The target was a type II toxin-antitoxin system HicA family toxin from Lactobacillaceae.

Target sequence: MIIVEVKAKKVIKLLRDNGFKEVSVNGDHHKFANAEGIVTVVPYSQKGDTIYPGTLNAILKQTGLKNK

Starting nanobody, numbered sequentially along the chain: EVQLVESGGGLVQAGDSLRLSCTASGRTSDIRYMAWFRQAPGKEREFVSVILRIFGGTDYADSVRGRFSISADSAKNTVYLQMNSLKPEDTAVYYCAVQLIGDNDSDDVLAGAFHWGQGTQVTVSS

A model of the two together, with the target as the first chain:
Amino acid sequence: MIIVEVKAKKVIKLLRDNGFKEVSVNGDHHKFANAEGIVTVVPYSQKGDTIYPGTLNAILKQTGLKNK
Amino acid sequence: EVQLVESGGGLVQAGDSLRLSCTASGRTSDIRYMAWFRQAPGKEREFVSVILRIFGGTDYADSVRGRFSISADSAKNTVYLQMNSLKPEDTAVYYCAVQLIGDNDSDDVLAGAFHWGQGTQVTVSS
Repeated sequence: MIIVEVKAKKVIKLLRDNGFKEVSVNGDHHKFANAEGIVTVVPYSQKGDTIYPGTLNAILKQTGLKNK
Repeated sequence: EVQLVESGGGLVQAGDSLRLSCTASGRTSDIRYMAWFRQAPGKEREFVSVILRIFGGTDYADSVRGRFSISADSAKNTVYLQMNSLKPEDTAVYYCAVQLIGDNDSDDVLAGAFHWGQGTQVTVSS
């Protein structure tokens, strides 16, 4: 089993660099939205928390963020 | 769809270093993971190393950790495998592989389908 871990702070930075802003928080669920109304949720309590690969893939699918 | 071209394989002595390269073309904007696998004669293909393209995380098989290093040049859609302190048991065909965004919803990188290169031979003699 191979799991590549990414810290929540890196995911938050990617979202902000691409026009997303935090719009609400419910528990550890941090909802982000951009000006087009696209939304995604980043689950963390602290910015040092791990975001696991399945969640990362869902965020990329929901936001349409890609390489270059 | 996505095309992968490996290079840098060859015949070296135990203790030597080698650097493999893999350049991707086609649907490169959709690449999530770039990885190296290897297959020794008579053995199943095994994972070597992976890099998460957008977020930068890496991982390695225990047998190569500390000796091999994976890196990427995003501008060139290229992944590298720096192989140091090579041993005869590292002898294998090394395959570049990619996994696209959406191809794997699990936490295990190995659970998803990969697109494969044709491989480059690395032979380490004693």

All structures were computed rather than measured, so every effect on binding described here is a prediction.

The starting nanobody served as the initial reference. The first variant carried R32S in CDR1, where Arg32 had hydrogen-bonded to the backbone of target Pro53 and had both packed against and hydrogen-bonded to target Asn57. The replacement was predicted to be neutral, and it was not retained. Ser32 only grazed Asn57, and binder Thr28, Ser29 and Gly102 each lost a contact, while binder Leu52 and Ile101 reached target Leu56 and Lys66, respectively. This new packing may have offset the lost hydrogen bonds.

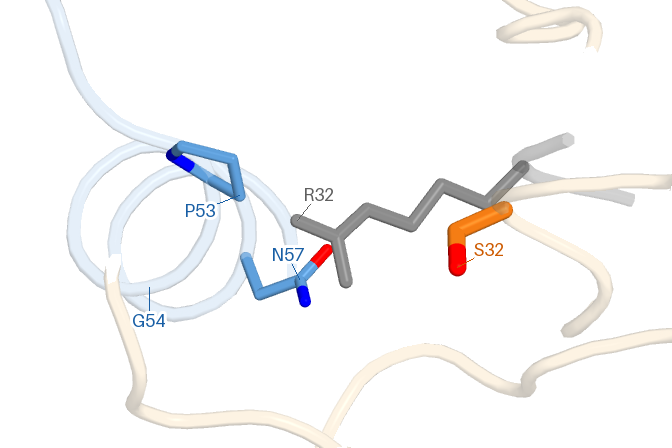
R32S near target Pro53, Gly54 and Asn57, with the old side chain in gray, the new one in orange and target residues in blue. Only one of the repeated predictions is pictured each time, with dashes for its possible hydrogen bonds; some don't hold up in repeat predictions, and the text doesn't count them.

In CDR2, G57Y replaced a glycine that had made only marginal contact with target Val4. The change was predicted to be beneficial, and this variant became the reference. Tyr57 packed against target Glu5 and Val6, although binder Thr28 lost its hydrogen bond to target Asn67 and binder Ile54 lost contact with target Leu60. The tyrosine probably helped by covering part of the target's N-terminal segment that glycine, having no side chain, could not reach.

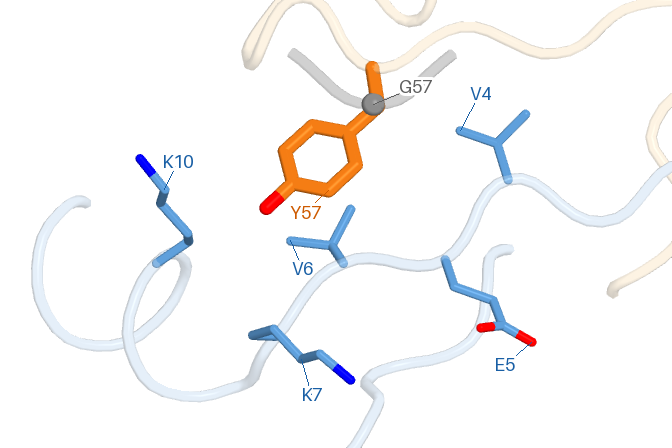
G57Y beside target Val4, Glu5, Val6, Lys7 and Lys10.

N104T and D107N were introduced together in CDR3. Asn104 had formed a backbone hydrogen bond to target Asn57, while Asp107 had packed against target Tyr52 and Pro53 and hydrogen-bonded to the backbone of Gly54. The pair was predicted to be strongly deleterious. No reliable complex was obtained, so the result could not be traced to a particular contact or to either replacement.

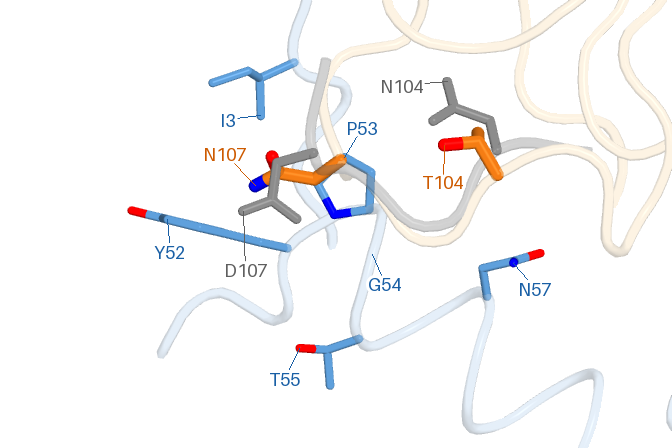
N104T and D107N laid onto the reference pose, near target Tyr52, Pro53, Gly54 and Asn57.

Y33F removed the hydroxyl from a CDR1 tyrosine that had rested against target Val4. A deleterious effect was predicted. Phe33 still packed on Val4, so the contacts did not explain the decline. The hydroxyl may have supported the nanobody's own loops or suited a partly solvated position.

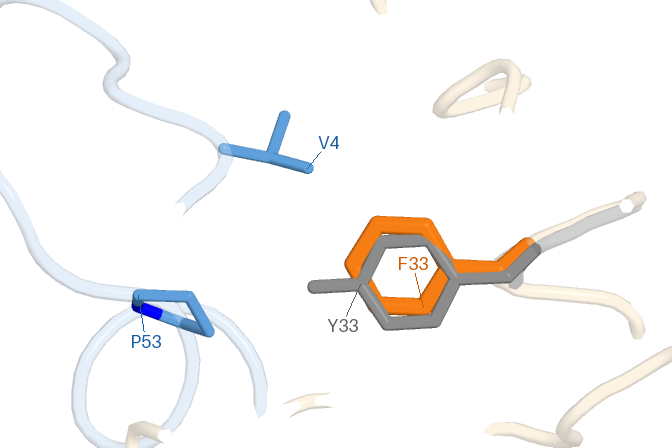
Y33F with target Val4 and Pro53.

D107N was then examined alone, exchanging a carboxylate for an amide at the CDR3 position that met target Tyr52, Pro53 and Gly54. This replacement was predicted to be deleterious, though less so than the earlier pair. Asn107 preserved both the packing and the hydrogen bond to the Gly54 backbone. Loss of the negative charge may have mattered in this reference, but the contacts offered no explanation.

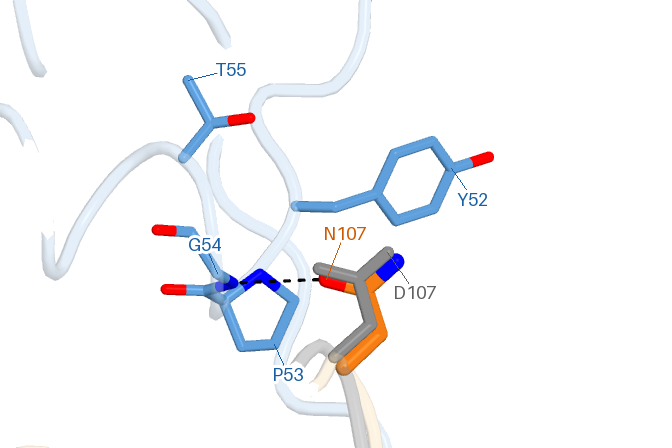
D107N beside target Tyr52, Pro53, Gly54 and Thr55.

Another variant combined S29D in CDR1 with V50Q in CDR2. Ser29 had packed against target Lys66 and formed backbone hydrogen bonds with Asn67, whereas Val50 had only brushed target Ile2 and Val4. Together, the replacements were predicted to be highly deleterious, and the nanobody could not be placed on the target with confidence. A longer, polar glutamine may have fitted poorly near those hydrophobic residues, or aspartate may have disturbed CDR1, but the two effects could not be separated.

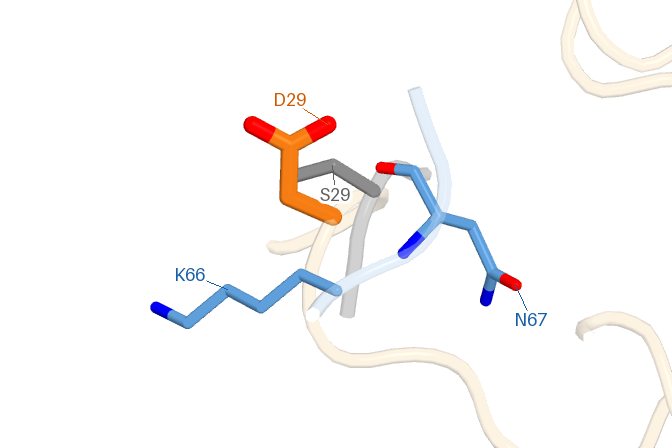
S29D near target Lys66 and Asn67.

T28S shortened a CDR1 residue that by then scarcely touched target Asn67, and the accompanying Y57W enlarged the CDR2 ring that lay against target Glu5 and Val6. The prediction was strongly deleterious. With no dependable pose, new contacts could not be assigned. Position 57 was the more suspect because it had the more substantial contacts and an indole differs from a phenol in shape and polarity, although a contribution from T28S was not excluded.

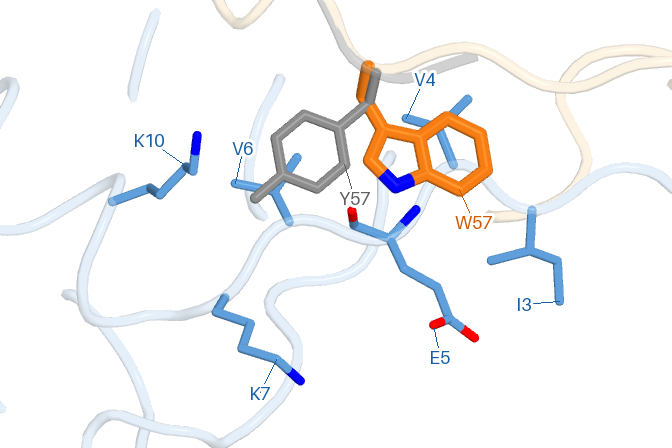
Y57W among target Val4, Glu5, Val6, Lys7 and Lys10.

Y57F kept the six-membered ring that packed against target Glu5 and Val6 and removed only its hydroxyl. The replacement was predicted to be severely deleterious. Phe57 retained contact with Val6 but met target Lys10 in place of Glu5, and binder Arg32 gained packing against target Pro53. An aromatic ring alone was therefore insufficient. The hydroxyl may have suited the charged surroundings or helped orient the ring, though no hydrogen bond from it to the target had been identified.

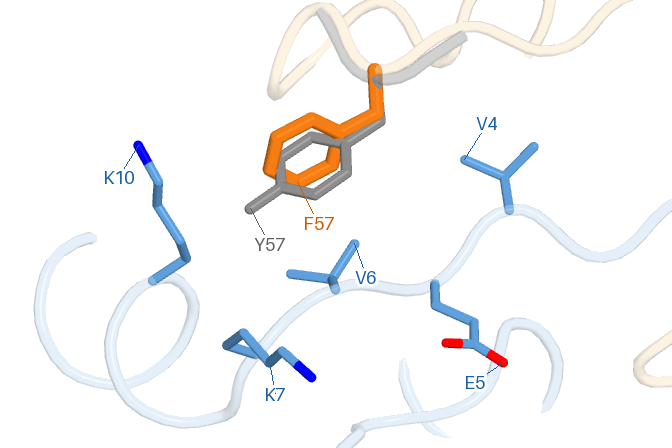
Y57F with target Val4, Glu5, Val6, Lys7 and Lys10.

R32Q placed a shorter, uncharged side chain where the CDR1 arginine had engaged target Asn57 and the backbone of Pro53. It was predicted to be deleterious. Gln32 packed against target Asn57 and Leu60 without reproducing the hydrogen bonds. Binder Asp105 lost both its hydrogen bond to Asn57 and its salt bridge with target Lys61. At target Asn67, a hydrogen bond from binder Ser29 gave way to one from Ile54, and binder Val109 reached target Pro53. Since serine had been tolerated at position 32, the disturbance of Asp105 was a more plausible cause than the absence of arginine itself.

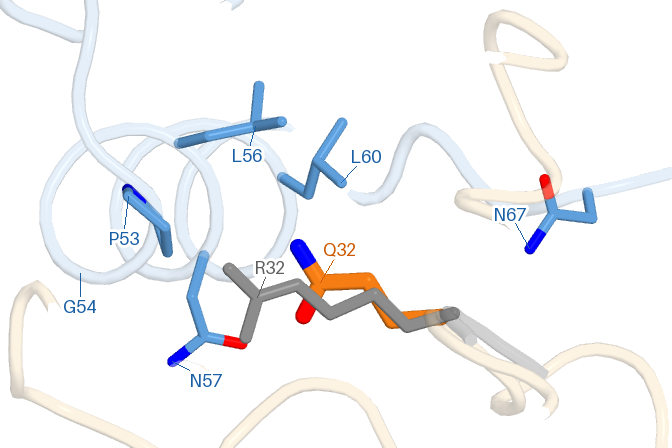
R32Q near target Pro53, Leu56, Asn57 and Leu60.

L100F and A113F introduced aromatic rings at CDR3 positions that had no persistent contact with the target. This combination was predicted to be beneficial and was adopted as the reference. Neither phenylalanine formed a stable contact with the target. Binder Val109 gained packing against target Pro53, while binder Asp30 lost its salt bridge with target Lys66 and binder Asp108 lost its contacts with target Met1 and Ile2. These shifts did not account for the gain. One or both rings may have steadied CDR3 through packing within the nanobody.

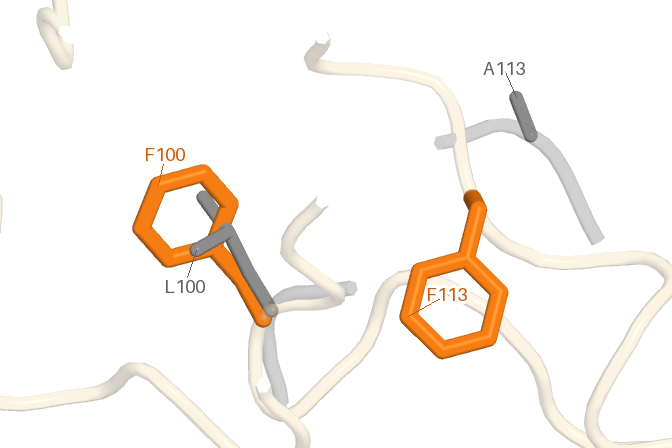
L100F and A113F in the nanobody, with no target residue close enough to be drawn.

R32L was paired with I101L. In the reference, Arg32 had hydrogen-bonded to target Pro53 and Asn57, and Ile101 of CDR3 had packed against target Leu60 and Lys61. The variant's predicted effect was deleterious. Leu32 touched Asn57 and Leu60 only lightly, Leu101 added Asn57 to the contacts of its predecessor, and binder Ile54 regained Leu60. However, binder Gly102 and Asp105 both lost their hydrogen bonds to Asn57. As with R32Q, extra packing apparently failed to compensate for disrupted polar contacts from CDR3, although neither replacement could be blamed individually.

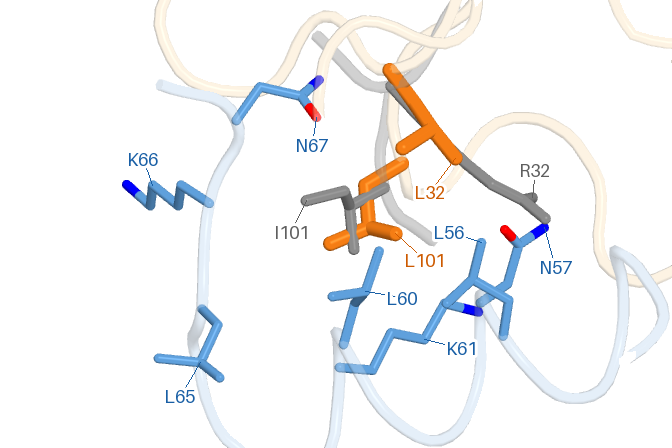
R32L and I101L near target Leu56, Asn57, Leu60 and Lys61.

The adjacent CDR2 replacements L52I and R53H altered residues that had packed against target Val4 and Asn67, respectively. They were predicted to be strongly deleterious. Both contacts nevertheless persisted, and His53 and binder Thr28 each gained a hydrogen bond to Asn67. The contacts thus left the result unexplained. Strain from the β-branched isoleucine and loss of the arginine's charge were both possible causes.

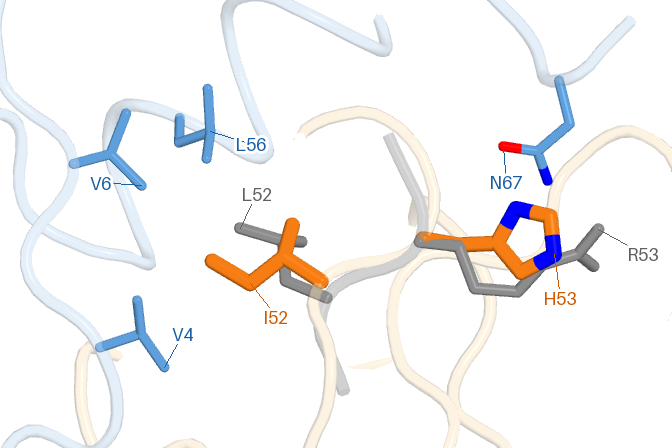
L52I and R53H with target Val4, Val6, Leu56 and Asn67.

F55D substituted a small, charged side chain for the CDR2 phenylalanine that had nestled among target Val6, Lys10, Val11, Leu14 and Leu56. A large deleterious effect was predicted. Asp55 made no lasting contact with the target, and the nanobody adopted a different pose. The ring had probably anchored CDR2 in this largely hydrophobic patch, where a carboxylate would be costly to bury even with Lys10 nearby.

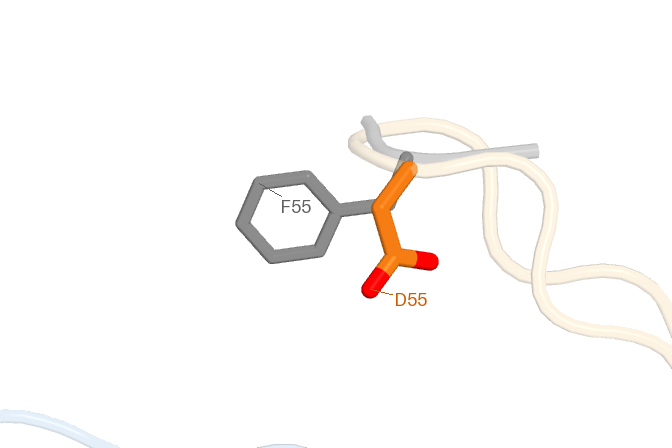
F55D with the reference nanobody laid onto the variant's pose and no target residue close enough to be drawn.

N104T and D107N were next introduced into the reference containing Phe100 and Phe113. Here, Asn104 had formed a backbone hydrogen bond to target Asn57, and Asp107 had packed against target Pro53 and hydrogen-bonded to the backbone of Gly54. In this setting the pair was predicted to be beneficial, and the variant became the reference. Both hydrogen bonds were maintained, and Asn107 also packed against target Tyr52. That contact was unlikely to be the whole explanation, since it had been present when D107N alone was unfavorable. The reversal of the pair's earlier outcome suggested that the phenylalanines had changed which residues CDR3 could accommodate.

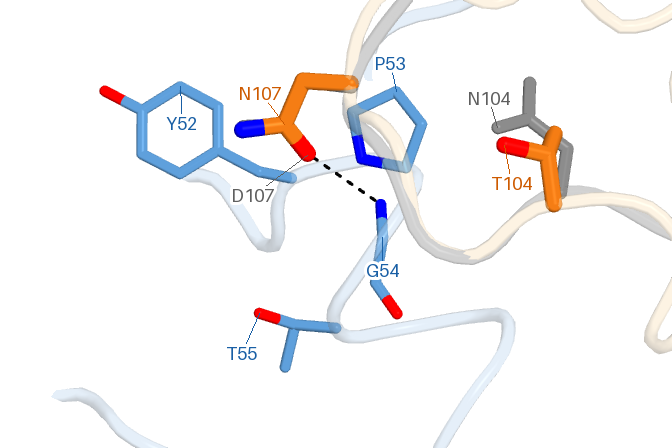
N104T and D107N near target Tyr52, Pro53, Gly54 and Thr55.

I101W and S106A also lay in CDR3, where Ile101 had packed against target Leu60 and Lys61 and Ser106 had only skimmed target Pro53 and Gly54. This variant was predicted to be highly deleterious and yielded no credible binding pose. Tryptophan may have been too bulky for the space against the target helix, though loss of the serine hydroxyl could also have unsettled the loop.

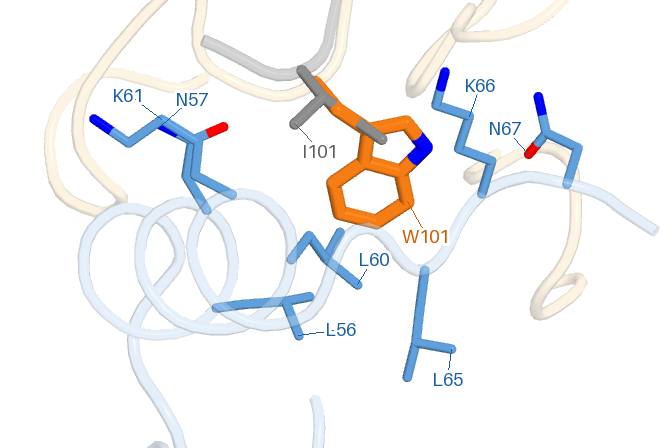
I101W laid onto the reference pose, near target Asn57, Leu60, Lys61 and Leu65.

L52P and I54R replaced hydrophobic CDR2 residues, of which Leu52 had contacted target Val4 and Ile54 had contacted target Leu14 and Leu65. The predicted consequence was severely deleterious, and the complex could not be modeled with confidence. Proline could have distorted the backbone, and arginine would have brought a charge against the target's leucines. Either might have been sufficient.

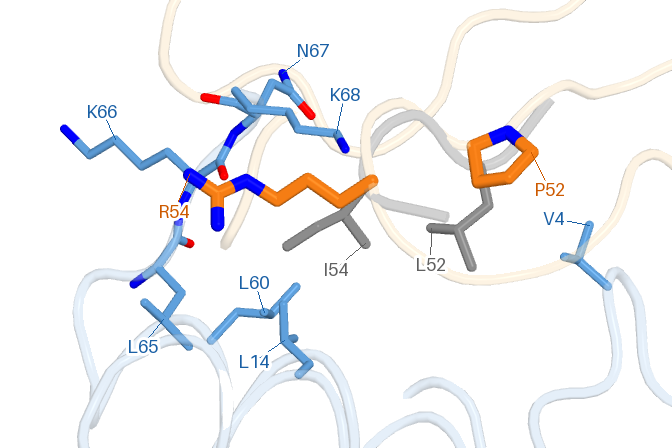
L52P and I54R laid onto the reference pose, near target Val4, Leu14, Leu60 and Leu65.

The best design overall carried G57Y, L100F, N104T, D107N and A113F. It was predicted to be far better than the starting nanobody, and its interface was modeled with confidence.

Final nanobody: EVQLVESGGGLVQAGDSLRLSCTASGRTSDIRYMAWFRQAPGKEREFVSVILRIFGYTDYADSVRGRFSISADSAKNTVYLQMNSLKPEDTAVYYCAVQFIGDTDSNDVLAGFFHWGQGTQVTVSS

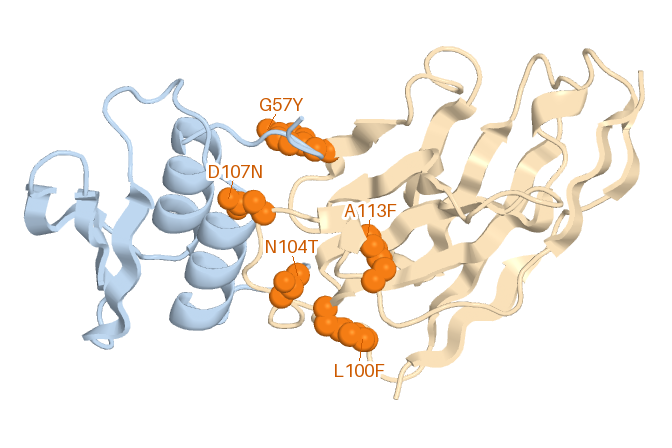
The final complex, with the target in pale blue, the nanobody in pale orange and side chains that differ from the start as orange spheres.

Taken together, the predictions favored a hydrophobic CDR2 surface, with binder Phe55 against target Val6, Lys10, Leu14 and Leu56, binder Ile54 against target Leu14 and Leu65, and binder Leu52 against target Val4. Tyrosine was preferred to phenylalanine both at binder position 33, beside target Val4, and at position 57, which finally covered target Val4, Val6 and Lys10. Around target Asn57, the predictions favored hydrogen bonds from binder Gly102, Thr104 and Asp105, together with the salt bridge from Asp105 to target Lys61 and the aliphatic packing of binder Ile101 against target Leu60. Binder Arg32 contributed to this network, and only serine had replaced it without a predicted cost. Threonine at 104 and asparagine at 107 were favored as a pair only once Phe100 and Phe113 were present.

The changes to avoid, according to the predictions, were a charged residue in place of binder Phe55, removal of the hydroxyl from Tyr33 or Tyr57, and replacements that disrupted the contacts of Asp105. Tryptophan at 57 or 101, proline at 52 and arginine at 54 were also suspect, although each was examined only alongside another replacement.